The target was ribosome-binding factor A from Clostridia.

Target sequence: MAVIESEFKKALSEVISEMKDPRISGMTSVTRIEISRDLSCAKAYISVYDDEKKKKSTFETLAHAEHFIKNEIGSKISIRRLPEIRFIPDYSIEYGSRINELLKKV

Starting nanobody, numbered sequentially along the chain: QVQLVETGGGLVQAGGSLRLSCVASGGSFILIAMGWFRQAPGKERDFVAGINWRSGGTYYQDSVKGRFTISRDNAKNTVYLQMNSLKPEDTAVYYCKAVYTPPSRPSELNGVWGRGTLVTVSS

The two are predicted to dock like this:
Amino acid sequence: MAVIESEFKKALSEVISEMKDPRISGMTSVTRIEISRDLSCAKAYISVYDDEKKKKSTFETLAHAEHFIKNEIGSKISIRRLPEIRFIPDYSIEYGSRINELLKKV
Amino acid sequence: QVQLVETGGGLVQAGGSLRLSCVASGGSFILIAMGWFRQAPGKERDFVAGINWRSGGTYYQDSVKGRFTISRDNAKNTVYLQMNSLKPEDTAVYYCKAVYTPPSRPSELNGVWGRGTLVTVSS
Repeated sequence: MAVIESEFKKALSEVISEMKDPRISGMTSVTRIEISRDLSCAKAYISVYDDEKKKKSTFETLAHAEHFIKNEIGSKISIRRLPEIRFIPDYSIEYGSRINELLKKV
Repeated sequence: QVQLVETGGGLVQAGGSLRLSCVASGGSFILIAMGWFRQAPGKERDFVAGINWRSGGTYYQDSVKGRFTISRDNAKNTVYLQMNSLKPEDTAVYYCKAVYTPPSRPSELNGVWGRGTLVTVSS
């Protein structure tokens, strides 16, 4: 599972960086991926270093684009089953106020 | 690949001071945060101090507040830890930690550890 999660993390990070949607913060980062054992679901933990309005628009846009993102990931990695993706805010990390949590988690 | 090199460790008497330095180098990278952790024998590696690279905002473990100061030199990709009023309980291997992104994948947060530098505080 660790190898698949690492490859998924890299692919998701690349897809997000290639999206030129102005509603997505330029300071959006994938901190951790958890994939279910049956590959049905992937939790993508996302840290956004921006104001609250931009954080909200980032998560809404990512959620609305889940199908597109899933398909783009599928073209970059080879896995038996392509999971549905849930984008989870990493509430414990705010770069300006919670740097100790960022340093611990990454 | 980013590498971290710590310097400044050593033996010091209680009440003394030391200054640790950590330089980040290797390729092209964007620093997000740097900090210091420490590990005493038989214990887990514990957070000591951290600094937000862009803002310069700092955070400290309660037991070191007022005694330790973290700072940075942006141009040199270097973080410092000034340790004053040292106590025997501060004896540990001190590790530098950085969080960074590669320019090609700016959404990918990566962590890297230094090799560590030993600080021994004698009573």

All the structures and binding effects described here came from computational prediction, and none was measured in a laboratory.

## Mutant 1: position 107

We began in the binder's CDR3, with tryptophan in place of Ser107, and predicted affinity was higher. The serine had touched target Ser13 and hydrogen-bonded to the backbones of Thr28 and Val30. Tryptophan lay somewhere quite different, against the target helix bearing Lys55, Lys56, Phe59 and Glu60. Its broad ring plausibly suited the phenylalanine and the hydrocarbon stems of the charged residues. Meanwhile, binder Pro106 reached target Phe59, and binder Arg54 gained a salt bridge to Asp90 and a hydrogen bond to Ser92. This mutant became the template, the best design so far and the basis for further mutations.

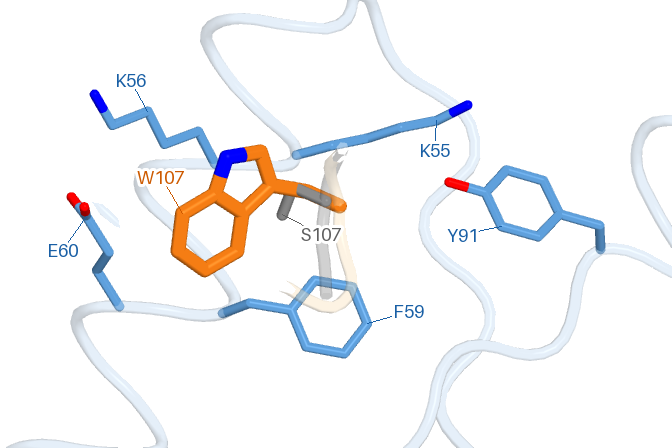
Tryptophan in place of Ser107 near target Lys55, Lys56, Phe59 and Glu60, with the old binder laid onto the new pose, the old side chain gray, the new one orange and target residues blue. The close-ups each come from a single predicted structure, whose polar contacts are dashed; the discussion ignores those that don't recur across predictions.

## Mutant 2: positions 50 and 54

Next came two mutations in CDR2, methionine in place of Gly50 and tyrosine in place of Arg54. The result was a large predicted loss. Gly50 had only grazed target Ile99 and Leu103, while Arg54 had engaged Tyr45, Asp90 and Ser92. The mutant had no reliable pose, so crowding at position 50 and loss of the salt bridge were only possible explanations.

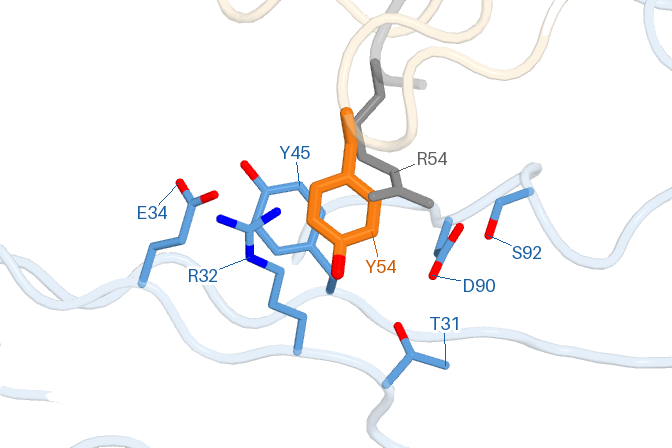
Tyrosine in place of Arg54, with target Arg32, Tyr45, Asp90 and Ser92.

## Mutant 3: position 50

Threonine in place of Gly50, on its own, was predicted to impair binding. It packed against target Asn100 and Leu103, and neighboring CDR2 residues picked up contacts with Tyr91 and Ser92. Across the interface, however, binder Pro106 lost target Phe59 and Trp107 lost Lys55. Filling the space beside the glycine may have nudged the binder out of position.

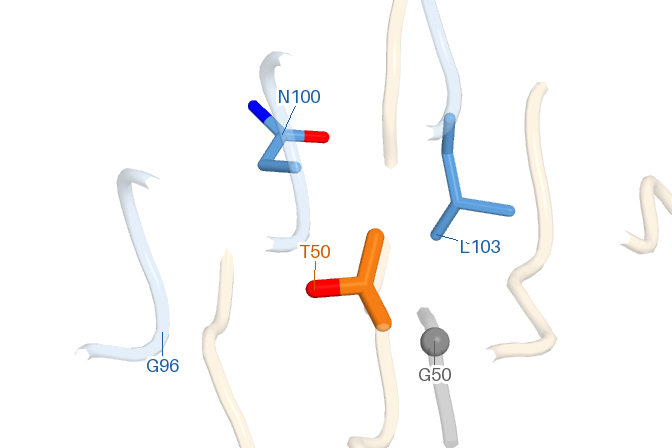
Threonine in place of Gly50, with target Gly96, Asn100 and Leu103.

## Mutant 4: position 107

With proline in place of Trp107, predicted affinity decreased. No dependable pose emerged. Proline's small ring could hardly cover the target surface from Lys55 to Glu60 as tryptophan had, and it may also have constrained the loop.

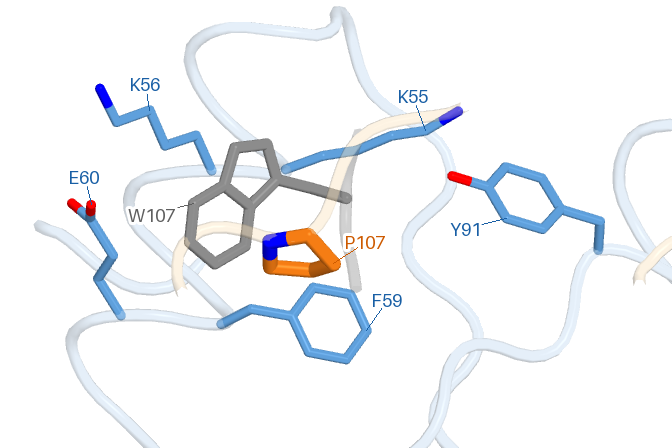
Proline in place of Trp107 near target Lys55, Lys56, Phe59 and Glu60, with the mutant laid onto the template's pose.

## Mutant 5: position 97

Valine in place of Lys97, at the base of CDR3, was disfavored by the calculation. The lysine had packed against target Leu103 and hydrogen-bonded to the backbones of Leu103 and Val106. A valine side chain has neither that reach nor a hydrogen-bond donor, which may explain why the mutant could not be placed with confidence.

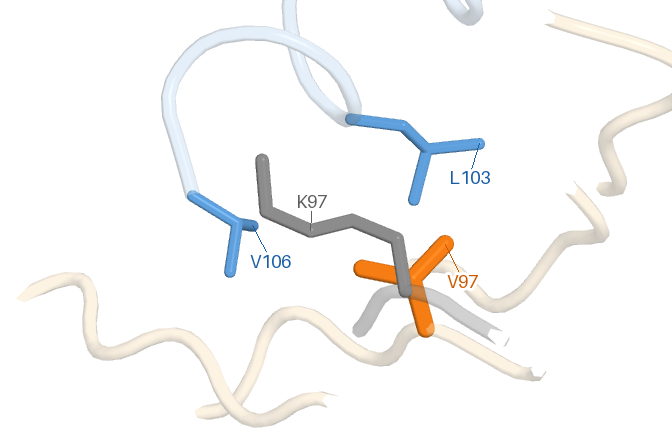
Valine in place of Lys97, with target Leu103 and Val106.

## Mutant 6: positions 106 and 109

This mutant had phenylalanine in place of Pro106 and methionine in place of Leu109, both in CDR3. Predicted affinity was lower. In the template, the proline rested on target Phe59 and Pro89, and the leucine on Tyr91 and Val106. Both replacements were hydrophobic, so shape may have been the problem, but the pose was uncertain and neither could be singled out.

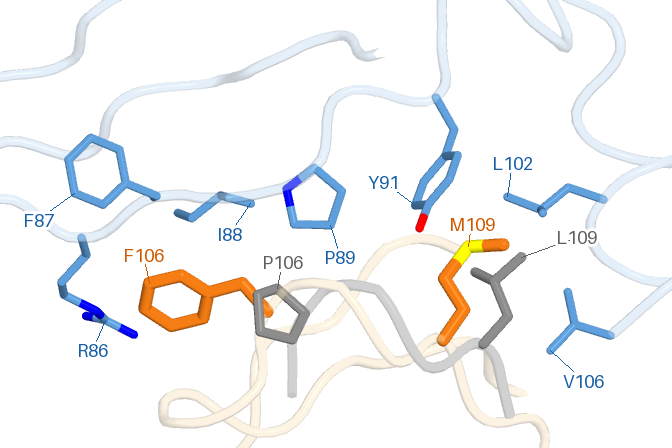
Phenylalanine in place of Pro106 and methionine in place of Leu109, with target Phe87, Pro89, Tyr91 and Val106.

## Mutant 7: position 35

In CDR1, serine in place of Gly35 was predicted to impair binding severely. The glycine had made only marginal contact with target Leu103, and the mutant gave no trustworthy pose. So little contact did not explain the loss, though there may have been no room for even a small polar side chain.

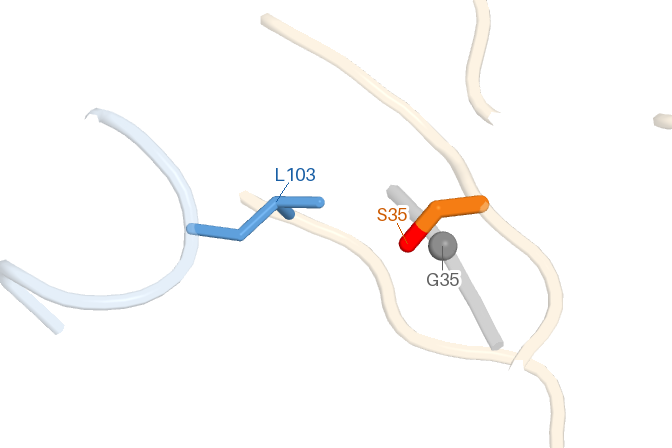
Serine in place of Gly35, with target Leu103.

## Mutant 8: position 55

Asparagine in place of Ser55, in CDR2, left predicted affinity about the same. The serine had no consistent partner on the target, and the asparagine merely brushed Ser92. Binder Asn52 gained a hydrogen bond to that same residue, without evident benefit. We kept the template.

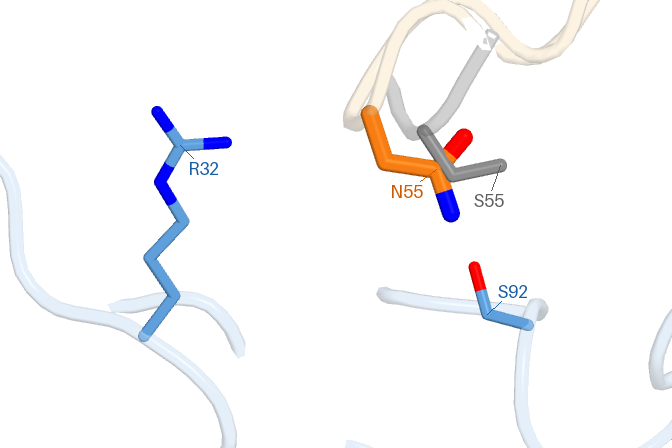
Asparagine in place of Ser55, with target Arg32 and Ser92.

## Mutant 9: positions 55 and 107

Histidine in place of Ser55, together with aspartate in place of Trp107, gave a predicted loss. The pose was unresolved. Aspartate might have complemented target Lys55 and Lys56, but Glu60 was also nearby, and the ring covering Phe59 was gone. That seemed the likelier cause, although the histidine was never tested alone.

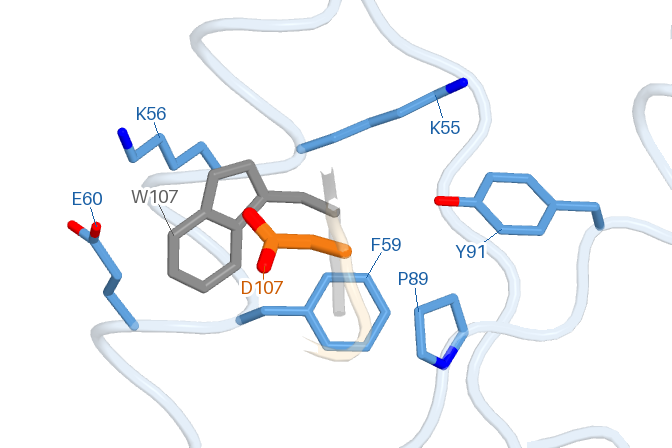
Aspartate in place of Trp107, with target Lys55, Lys56, Phe59 and Glu60.

## Mutant 10: position 54

Asparagine in place of Arg54, in CDR2, was favored by the calculation. The arginine's salt bridge to target Asp90 and hydrogen bond to Ser92 had come with a drawback: it sat close to the target's own positively charged Arg32. Asparagine gave up those bonds but stayed against Tyr45, hydrogen-bonded to the backbone of Pro89, and bonded through its own backbone to Arg32. Relief from repulsion, along with the new bonds, apparently outweighed the salt bridge. This became the template.

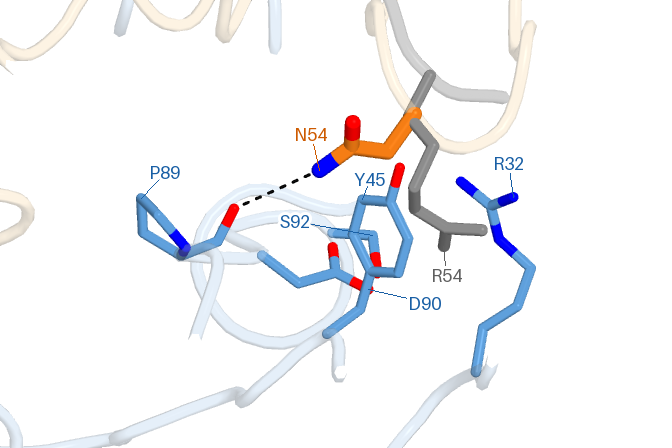
Asparagine in place of Arg54, with target Arg32, Tyr45, Pro89, Asp90 and Ser92.

## Mutant 11: positions 99 and 107

With leucine in place of Val99 and phenylalanine in place of Trp107, both in CDR3, predicted affinity was much lower. The valine had nestled against target Leu102, Leu103 and Val106, and the tryptophan against the Phe59 helix. Conservative as they looked, the mutations left no credible pose. Leucine may have been too long, phenylalanine too small, or both.

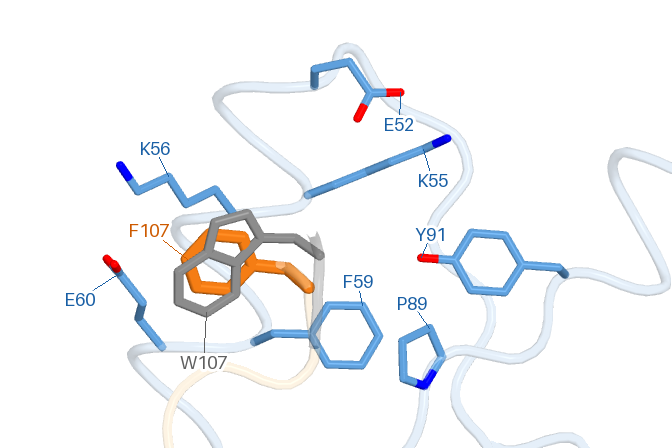
Phenylalanine in place of Trp107, with target Lys55, Lys56, Phe59 and Glu60.

## Mutant 12: position 99

Glutamine in place of Val99 brought a large predicted loss. It kept the valine's packing partners and even added hydrogen bonds to the backbones of target Leu102 and Lys105, while binder Asn54 lost its bond to Pro89. Those contacts alone did not account for so steep a drop. Considered alongside the leucine mutant, the result suggested that this hydrophobic patch preferred a compact side chain.

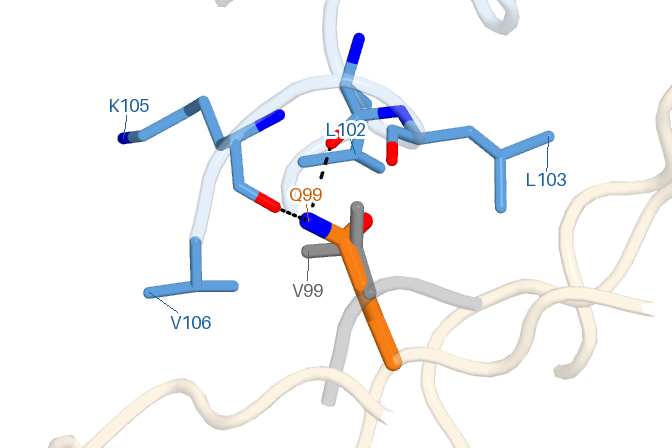
Glutamine in place of Val99, with target Leu102, Leu103, Lys105 and Val106.

## Mutant 13: positions 59 and 101

Here we had valine in place of Tyr59, in CDR2, and tyrosine in place of Thr101, in CDR3. Predicted affinity decreased sharply. Valine touched target Ile99 and Asn100 but lacked Tyr59's hydrogen bond to the Gly96 backbone and its contact with Ser97. Tyr101 packed against target Pro89, which threonine had scarcely reached, and against Tyr91. Binder Asn54 also came away from Arg32, Tyr45 and Pro89, so one or both mutations may have displaced CDR2.

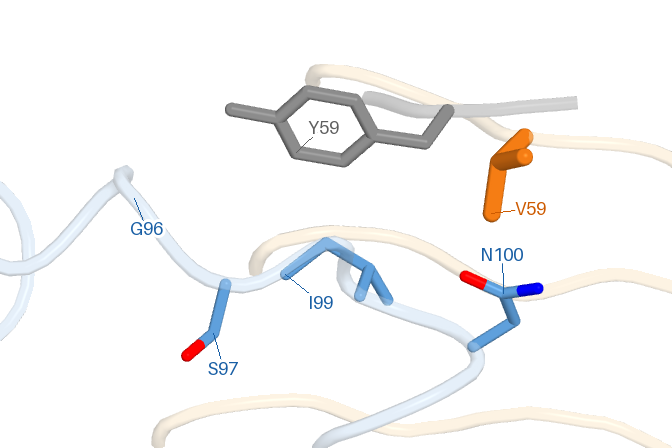
Valine in place of Tyr59, with target Gly96, Ser97, Ile99 and Asn100.

## Mutant 14: position 106

The calculation disfavored serine in place of Pro106. Serine exchanged the proline's packing on target Phe59 and Pro89 for a contact with Ile88 and a hydrogen bond to the Phe87 backbone. Farther away, binder Tyr59 moved from target Ile99 to Asn100, Ile32 lost Tyr91, and Asn54 lost its bond to Pro89. Proline's compact, rigid ring probably helped to seat the loop.

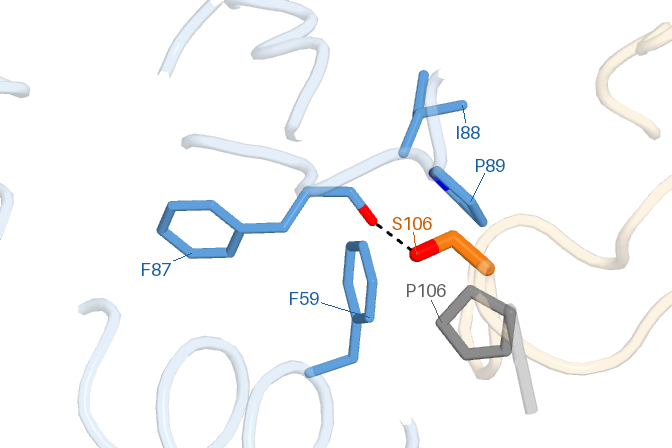
Serine in place of Pro106, with target Phe59, Phe87, Ile88 and Pro89.

## Mutant 15: positions 33 and 52

This mutant combined threonine in place of Ala33, in CDR1, with tyrosine in place of Asn52, in CDR2. Predicted affinity was much higher. Alanine had touched target Ile99 and Leu103, whereas threonine met Leu102 and Leu103. Tyrosine kept the asparagine's contact with Ile99, extended across Ser92 and Gly96, and hydrogen-bonded to the Gly96 backbone. Its flat ring plausibly suited a loop where glycine left the backbone accessible.

Binder Phe47 also gained target Ile99 and Leu103, and Leu109 gained Lys105. In exchange, binder Ile30 lost target Ile88, Val99 lost Leu102, and Asn54 lost its Pro89 bond, which was evidently dispensable. The credit could not be divided between the mutations, and both went into the new template.

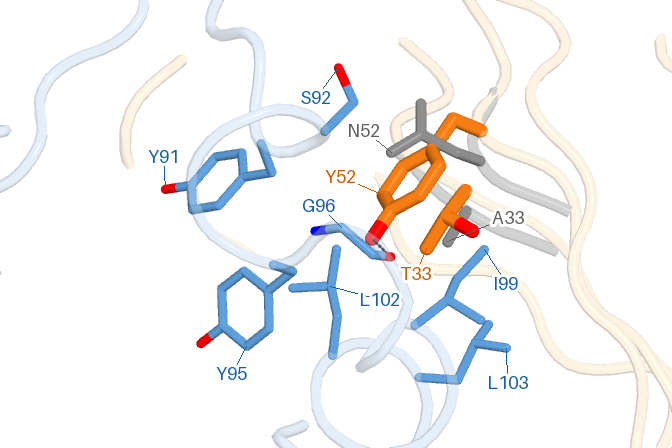
Tyrosine in place of Asn52 and threonine in place of Ala33, with target Ser92, Gly96, Ile99, Leu102 and Leu103.

## Mutant 16: positions 33 and 109

Leucine in place of Thr33, paired with tyrosine in place of Leu109, was predicted to impair binding greatly. Leu33 added target Ile99 to the threonine's partners. Tyr109 kept target Tyr91 and Val106 and traded packing on Lys105 for a hydrogen bond. Binder Ile30 regained target Ile88, but Pro106 lost Phe59. The contacts offered no clear explanation, though the extra bulk at either position may have disturbed the fit.

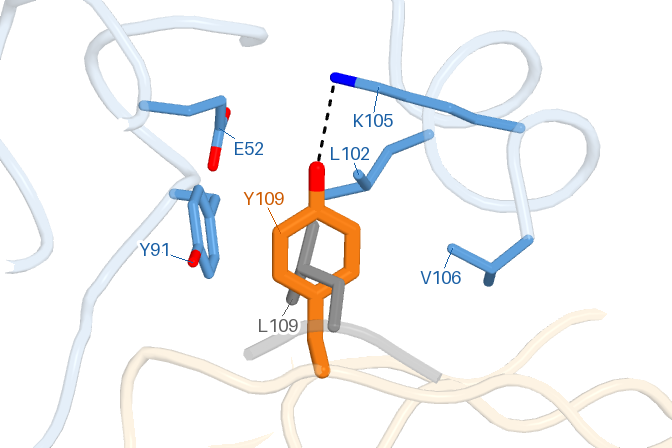
Tyrosine in place of Leu109, with target Tyr91, Leu102, Lys105 and Val106.

## Mutant 17: position 111

Predicted affinity was lower with asparagine in place of Gly111, in CDR3. The glycine had only skimmed Val106, the target's terminal residue. Asparagine packed against it and hydrogen-bonded to its backbone, but binder Leu109 lost target Lys105. The loop may have needed glycine's flexibility more than another bond.

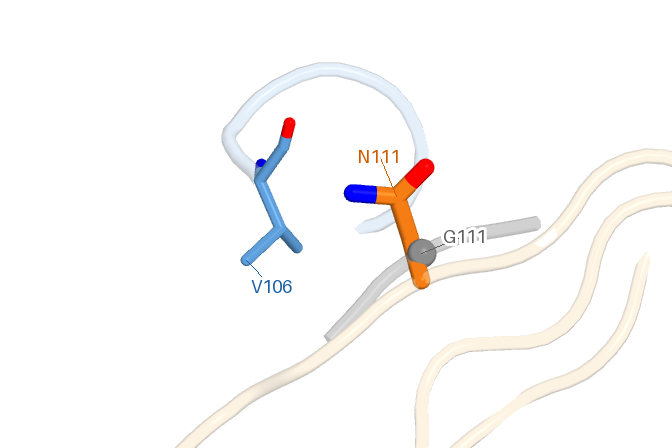
Asparagine in place of Gly111, with target Val106.

## Mutant 18: positions 50 and 106

Lysine in place of Gly50, along with isoleucine in place of Pro106, produced a large predicted loss. No convincing pose was found. Lysine would have brought bulk and charge next to target Ile99 and Leu103, and isoleucine removed the proline ring that had rested on Phe59 and Pro89. Either could have been responsible, since single mutations at both positions had already been disfavored.

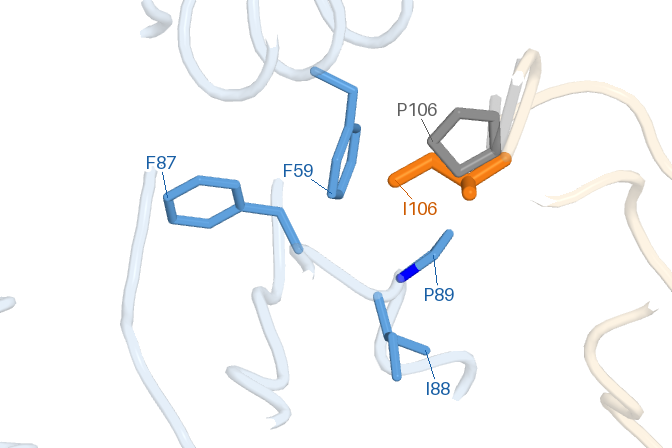
Isoleucine in place of Pro106, with target Phe59, Phe87, Ile88 and Pro89.

## What the predictions favored

The best design overall was mutant 15, which carried Thr33, Tyr52, Asn54 and Trp107. Its modelled interface was confident, and its predicted affinity was much higher than that of the starting nanobody.

Final sequence: QVQLVETGGGLVQAGGSLRLSCVASGGSFILITMGWFRQAPGKERDFVAGIYWNSGGTYYQDSVKGRFTISRDNAKNTVYLQMNSLKPEDTAVYYCKAVYTPPSRPWELNGVWGRGTLVTVSS

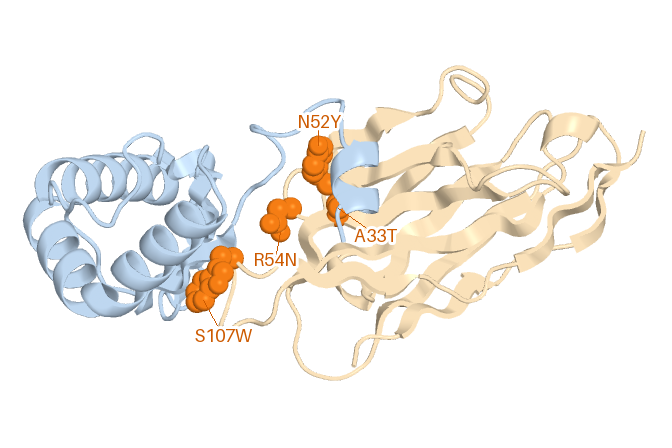
The final complex, with the target pale blue, the binder pale orange and the side chains that differ from the start as orange spheres.

The interface centered on the target's C-terminal stretch, from Ile99 to Val106. There, the predictions favored compact side chains at binder positions 33 and 99, as in threonine and valine, and a long hydrogen-bond donor, Lys97, reaching the target backbone. Framework Phe37 and Phe47 added aromatic packing, though neither was varied. Binder Ile32 and Leu109 supplied hydrophobic contacts with target Tyr91.

Around that center, the favored design laid binder Tyr52 and Tyr59 over the target's Gly96 loop and Ile99, and put neutral, polar Asn54 beside target Arg32 and Tyr45. On the Phe59 helix, it paired the rigid ring of binder Pro106 with the broad ring of Trp107.

The predictions argued against side chains at binder glycines 35, 50 and 111, a positive charge beside target Arg32, longer residues at binder position 99, and giving up Lys97, Pro106 or Trp107. Above all, they favored a close fit across the whole interface, since an added hydrogen bond often failed to pay when contacts elsewhere slipped.